The target was a Trm112p-domain-containing protein from Agaricomycetes fungi. Its site combined an extended stretch from F26 to L33, a helix end and loop from R60 to E69, and a helical surface bearing E78, K82, H85 and E89.

Target sequence: MVRLITHNILACHAKGCTSNNFPLQFQDVSIELREAEFNADFLRGFLPRLEWPALVGAARQLGDTSLPEEQPEMIDDEFLQKLHHVLLEIHVEEGAMVCPNCKHVYPISNGIPNMLLAEHEIG

The binder was an antibody Fv, numbered sequentially along each chain.

Starting sequences: VH: DVKLVESGGGLVKPGGSLKLSCAASGFTFSDYSMSWVRQTPEKRLEWVAIIAQGNGGKYYSDSVKGRFTISRDNAKNTLYLQMSSLKSEDTAMYYCTRLPPDYDSPDYKVYWGQGTSVTVSS VL: DIQMTQSPASLSASVGETVTITCRASGNIGKELAWYQQKQGKSPQLLVYNANNLADGVPSRFSGSGSGTQYSLKINSLQPEDFGSYYCQHYYKLPYTFGGGTKLEIK

At the outset, heavy-chain CDR-H2 paired backbone to backbone with the target's V29, I31 and Q61, CDR-H3 lay against the segment beginning at R60, and the light chain faced the charged helix. All structures and binding effects here were computed, and none was measured. Each mutant was built on the baseline, the best design up to that point, and compared with it.

The first mutant combined heavy-chain A52G and P101K with light-chain L94M, a set predicted to be beneficial for binding. A52, in CDR-H2, had packed on the target's L62, whereas glycine only skimmed R60 to G63. K101 formed a backbone hydrogen bond to the target's R60, and M94, in CDR-L3, settled against its L33. Heavy-chain S33 and Q53 also gained hydrogen bonds to the R60 backbone. Losing a methyl group may have let CDR-H2 approach more closely, but the credit could not be divided. All three changes entered the baseline.

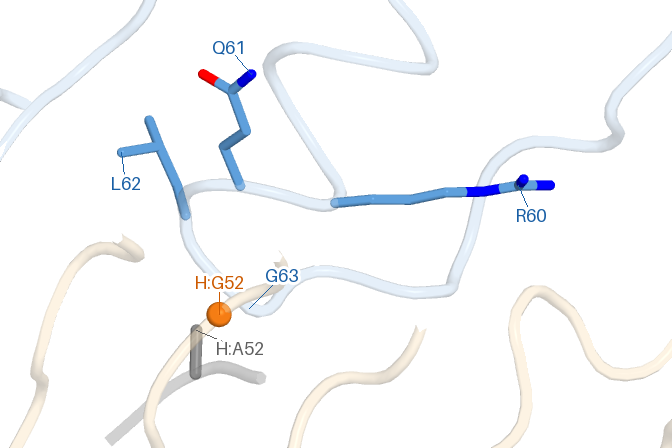
Heavy-chain A52G beside target R60, Q61, L62 and G63, with the old side chain gray, the new one orange and target residues blue. In every panel, a dashed line is a polar contact in that particular model; some don't hold up in repeat predictions, and the text doesn't count them.

With heavy-chain S33Y, N55I and G57L applied, binding was expected to weaken sharply. S33 had hydrogen-bonded to the backbone of the target's R60, while N55 and G57 had paired with the backbones of its D28 and Q61. No reliable pose emerged, so new contacts could not be read. Three larger side chains may have crowded a surface that depended on close backbone approach.

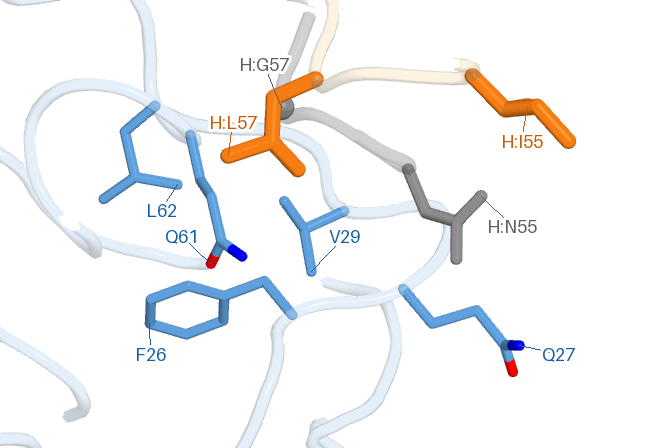
Heavy-chain G57L and N55I near target F26, Q27, V29, Q61 and L62.

Modelled binding by the heavy-chain Q53D mutant trailed that of the baseline. Aspartate kept the glutamine's contacts with the target's R60 and added packing and a hydrogen bond at Q61. However, heavy-chain D102 lost its salt bridge to R60. A second carboxylate near this arginine may have disturbed an ion pair worth more than the added contacts.

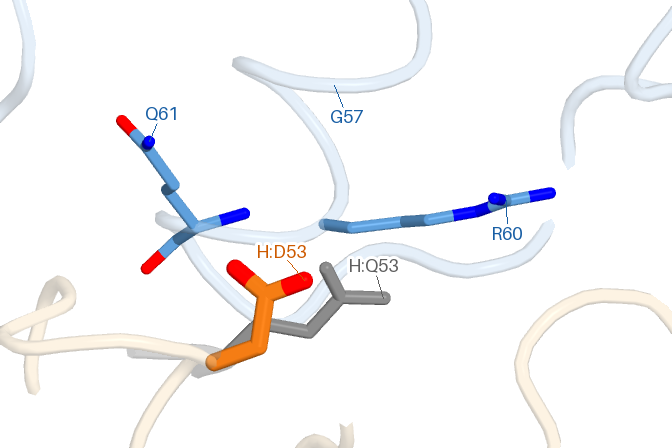
Heavy-chain Q53D with target G57, R60 and Q61.

Following heavy-chain D102E, in CDR-H3, the antibody was predicted to bind much more strongly. Both acids formed a salt bridge with the target's R60, and glutamate even came near the like charge of E69. Next door, heavy-chain Y103 gained a backbone hydrogen bond with the target's T65 and packing on S66, although heavy-chain S33 and N55 lost contacts. The extra methylene plausibly let the loop hold the arginine while lying better along the target. E102 was carried forward.

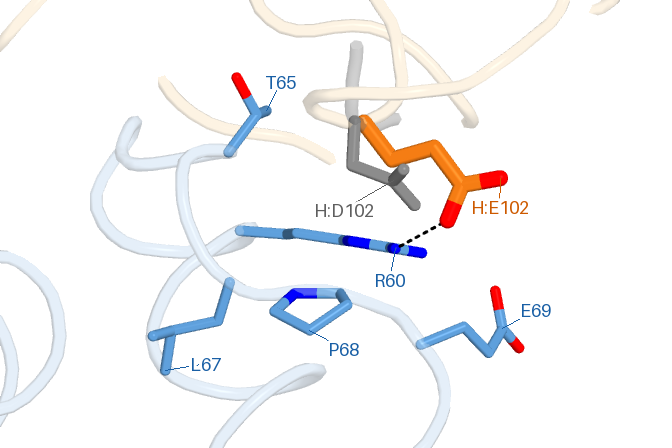
Heavy-chain D102E with target R60, T65, L67, P68 and E69.

The mutant pairing heavy-chain E102D with light-chain Y92D showed greatly reduced binding in the model. Aspartate at 102 still reached the target's R60, but heavy-chain Y103 lost its hold on T65 and S66, reversing the earlier gain. In CDR-L3, Y92 had packed on and hydrogen-bonded to the target's K82, whereas D92 merely grazed S66. The shorter acid at 102 probably accounted for some of the loss, and the missing ring may have added to it.

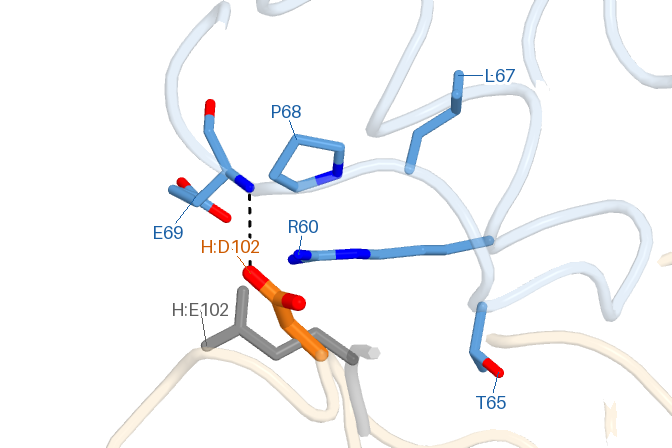
Heavy-chain E102D with target R60, T65, L67, P68 and E69.

Heavy-chain Y59L raised predicted binding. The CDR-H2 tyrosine had rested on the target's I31, E32 and L33, and leucine kept just the two hydrophobic partners. No contact was gained, so the likeliest explanation was a better fit of a compact aliphatic side chain against isoleucine and leucine. L59 joined the baseline.

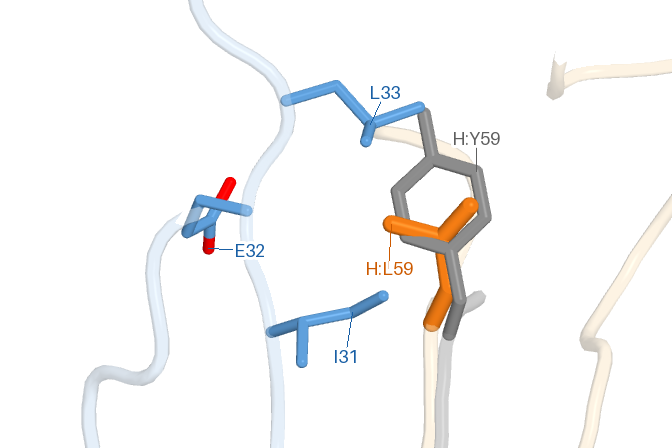
Heavy-chain Y59L against target I31, E32 and L33.

Light-chain E32Y, in CDR-L1, was computed to be detrimental to binding. The glutamate had formed a salt bridge with the target's K82 while sitting close to the like-charged E78. Tyrosine packed on both and hydrogen-bonded to E78, and heavy-chain Y103 traded packing on the target's P68 for T65. In this setting, relief from repulsion apparently did not repay the lost ion pair and the shift in CDR-H3.

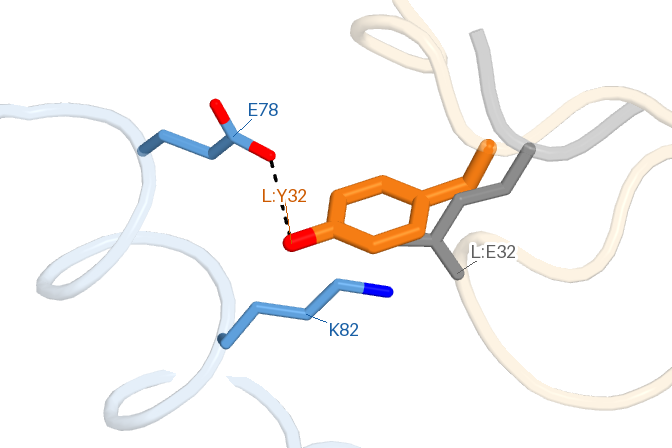
Light-chain E32Y with target E78 and K82.

When heavy-chain G52T was applied, the predicted interaction weakened greatly. Where glycine had made only glancing contact, threonine packed on the target's Q61, L62 and G63 and hydrogen-bonded to the Q61 backbone. Yet heavy-chain Q53 and G57 lost their backbone bonds to the target's R60 and Q61, while new ones formed toward D28 and V29. The branched side chain seemed to act as a wedge that displaced CDR-H2.

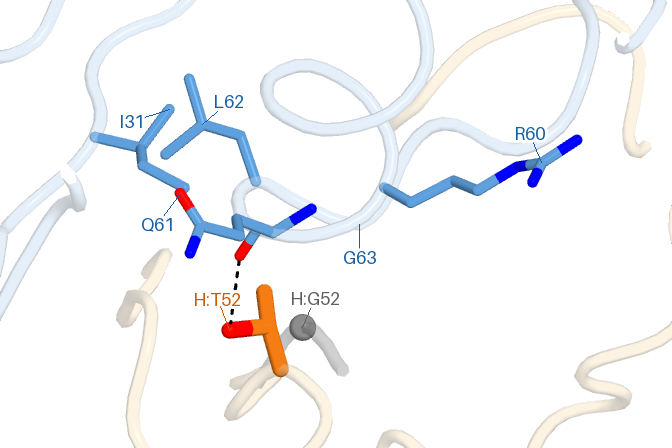
Heavy-chain G52T with target I31, R60, Q61, L62 and G63.

Computed binding by the mutant carrying heavy-chain L59Y and light-chain E32Y fell far behind that of the baseline. Y59 covered the target's I31 and L33, as leucine had. Y32 packed on and hydrogen-bonded to E78 and K82 in place of the salt bridge, and heavy-chain Y103 slipped off the target's L67 and P68 toward T65. The drop exceeded that for E32Y alone, supporting a preference for leucine at 59.

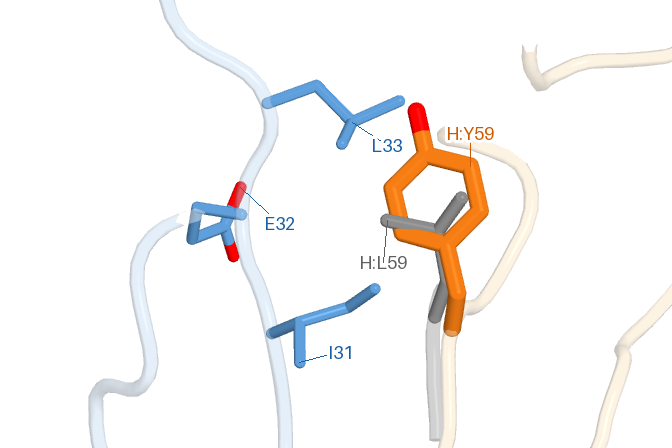
Heavy-chain L59Y against target I31, E32 and L33.

After heavy-chain G52H and Y103L, the antibody was expected to bind far more weakly. G52 had lain close to the target's R60 to G63, and Y103 had bonded to the T65 backbone and packed along S66 to P68. The model could not place this mutant with confidence. Given the threonine result, crowding by histidine was a reasonable suspect, and the leucine could not be judged separately.

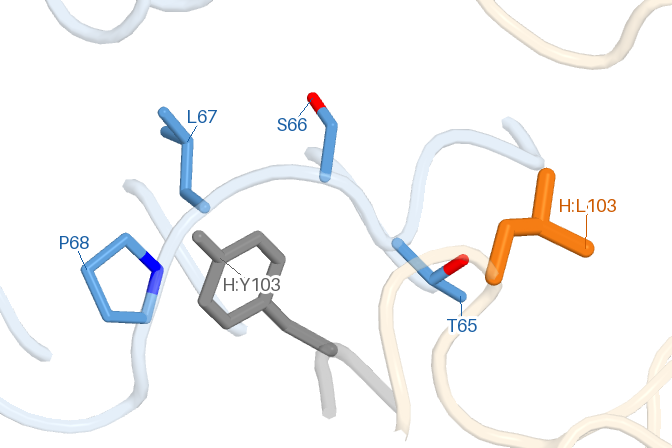
Heavy-chain Y103L, laid onto the baseline's pose, with target T65, S66, L67 and P68.

The mutant joining heavy-chain Y103Q to light-chain E32Y showed improved predicted binding. Q103 gave up the ring's packing on the target's L67 and P68, but kept S66 and strengthened the hydrogen-bond network at T65. Y32 hydrogen-bonded to the target's E78 and K82 and packed on the lysine, which light-chain Y92 no longer did. Heavy-chain D104 now supplied a salt bridge to K82, and E102 added packing on R60.

Since E32Y alone had been unfavorable, glutamine probably either helped directly or let CDR-H3 replace the ion pair that the light chain had surrendered. It was never tested alone, and both changes were kept.

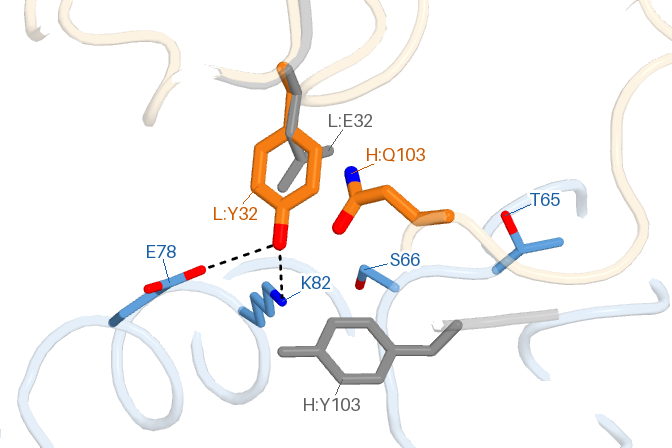
Heavy-chain Y103Q and light-chain E32Y with target T65, S66, E78 and K82, the old binder laid onto the new pose.

Heavy-chain Q103P lowered modelled binding steeply. Proline packed on the target's T65 and S66 but made none of the glutamine's hydrogen bonds to T65, and heavy-chain E102 lost its packing on R60. Proline has no amide hydrogen to donate and restricts the backbone, and either property could have spoiled the pairing of the two loops.

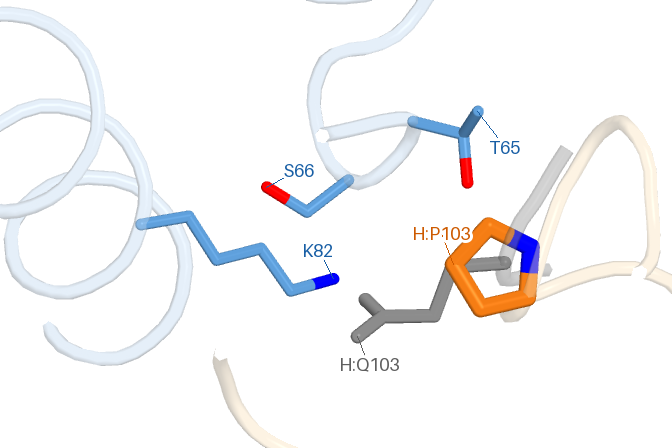
Heavy-chain Q103P with target T65, S66 and K82.

Light-chain K93H, in CDR-L3, was predicted to be about neutral for binding. Lysine had packed on the target's H85 and formed a salt bridge with E89. Histidine lost the bridge but packed on both K82 and H85. Either the ion pair contributed little or the added packing made up for it. K93 stayed in the baseline.

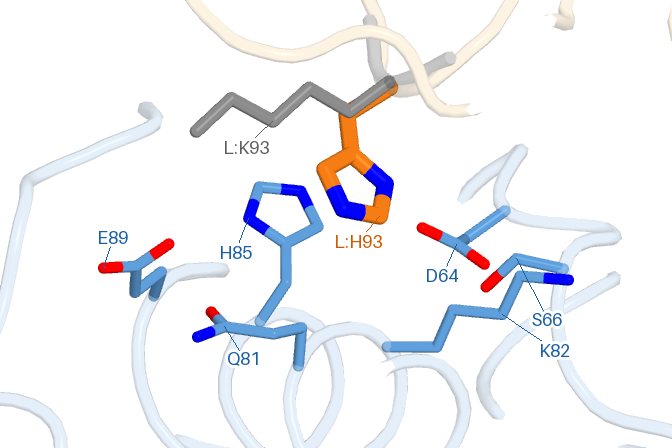
Light-chain K93H with target D64, S66, Q81, K82, H85 and E89.

With light-chain Y32R, the expected strength of binding persisted essentially unchanged. Tyrosine had hydrogen-bonded to both E78 and K82 of the target, whereas arginine formed a salt bridge with the first and approached the like charge of the second. This mirrored the original glutamate: beside two opposite charges, either sign bought attraction at the price of repulsion. Tyrosine was retained.

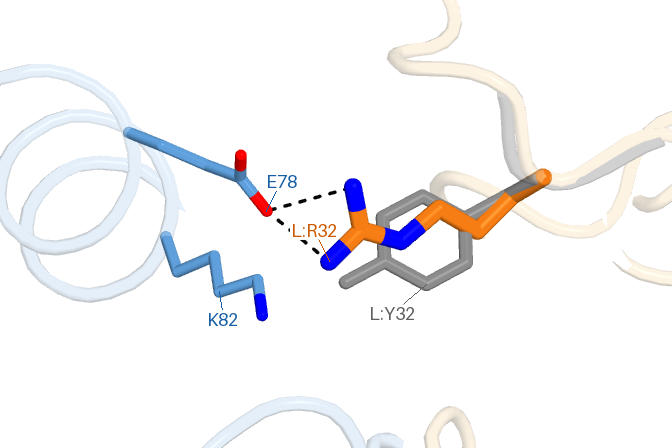
Light-chain Y32R with target E78 and K82.

For heavy-chain G57R together with light-chain Y32H and Y92D, predicted binding lagged far behind the baseline. R57 kept the backbone bond to the target's Q61 and packed on I31 and L62, but heavy-chain K58 lost its backbone pairing with V29 and I31, and L59 lost its packing on I31. H32 only brushed the target's K82, and D92 lost even the tyrosine's faint contact with Q81. Arginine may have pried CDR-H2 from the strand, though the light-chain changes could have shared the blame.

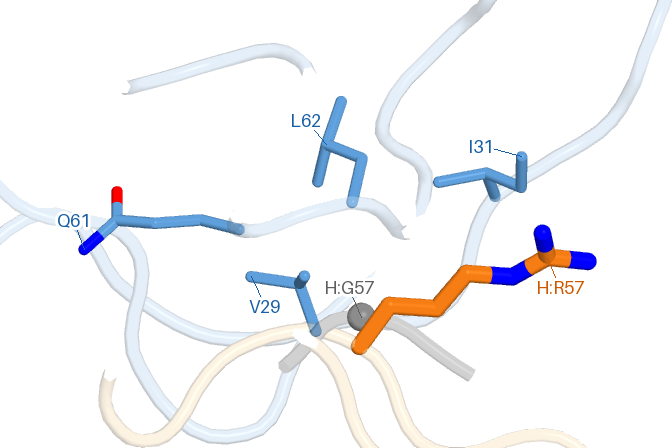
Heavy-chain G57R with target V29, I31, Q61 and L62.

Following heavy-chain G52L with light-chain Y92S and Y96F, the antibody bound much more weakly in the model. All three original residues had made only slight contact: G52 with the target's R60, Q61 and G63, Y92 with Q81, and Y96 with G63. No dependable pose was obtained. Bulk at 52 again offered a plausible cause, although this mutant did not isolate it.

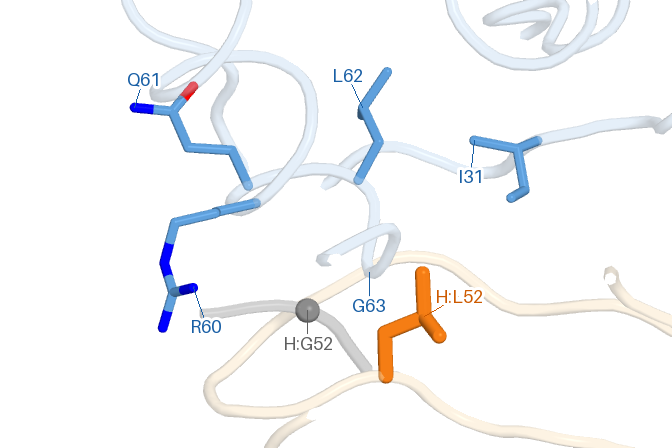
Heavy-chain G52L with target I31, R60, Q61, L62 and G63.

The best design overall was the baseline established by Y103Q and E32Y. It carried heavy-chain A52G, Y59L, P101K, D102E and Y103Q with light-chain E32Y and L94M. Its interface was modelled with confidence, and its predicted binding was far better than that of the starting antibody.

Final sequences: VH: DVKLVESGGGLVKPGGSLKLSCAASGFTFSDYSMSWVRQTPEKRLEWVAIIGQGNGGKLYSDSVKGRFTISRDNAKNTLYLQMSSLKSEDTAMYYCTRLPKEQDSPDYKVYWGQGTSVTVSS VL: DIQMTQSPASLSASVGETVTITCRASGNIGKYLAWYQQKQGKSPQLLVYNANNLADGVPSRFSGSGSGTQYSLKINSLQPEDFGSYYCQHYYKMPYTFGGGTKLEIK

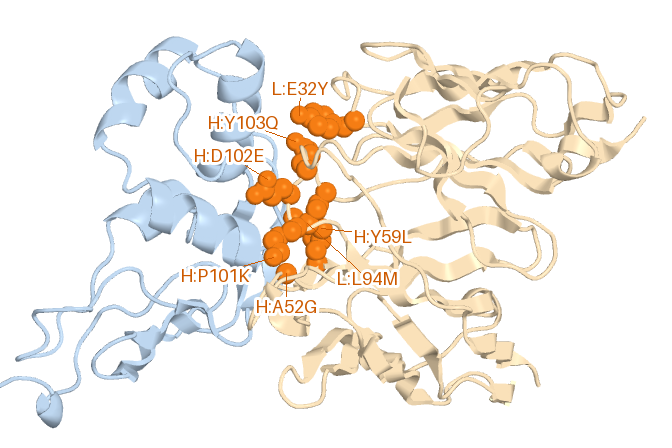
The whole final complex, with the target pale blue, the binder pale orange and side chains that differ from the start as orange spheres.

Taken together, the predictions favored close backbone pairing, with heavy-chain Q53, G57 and K58 bonded to the target's R60, Q61, V29 and I31. They favored glycine at heavy-chain 52 and probably at 57, although 57 was only varied alongside other changes. Leucine at heavy-chain 59 suited the target's I31 and L33 better than tyrosine. In CDR-H3, glutamate was preferred to aspartate at 102 for engaging R60, and 103 needed a backbone able to hydrogen-bond with T65.

The charged helix was more permissive. With heavy-chain Q103 present and D104 paired to the target's K82, light-chain 32 accepted tyrosine or arginine, and light-chain 93 accepted lysine or histidine. The predictions argued against anything larger than alanine at heavy-chain 52, aspartate at 53, proline at 103, and giving up the K82 salt bridge without a replacement. They also counselled caution over light-chain Y92, which was replaced only in combinations that fared poorly. Added side-chain contacts did not pay when the backbone pairing or the R60 salt bridge was lost.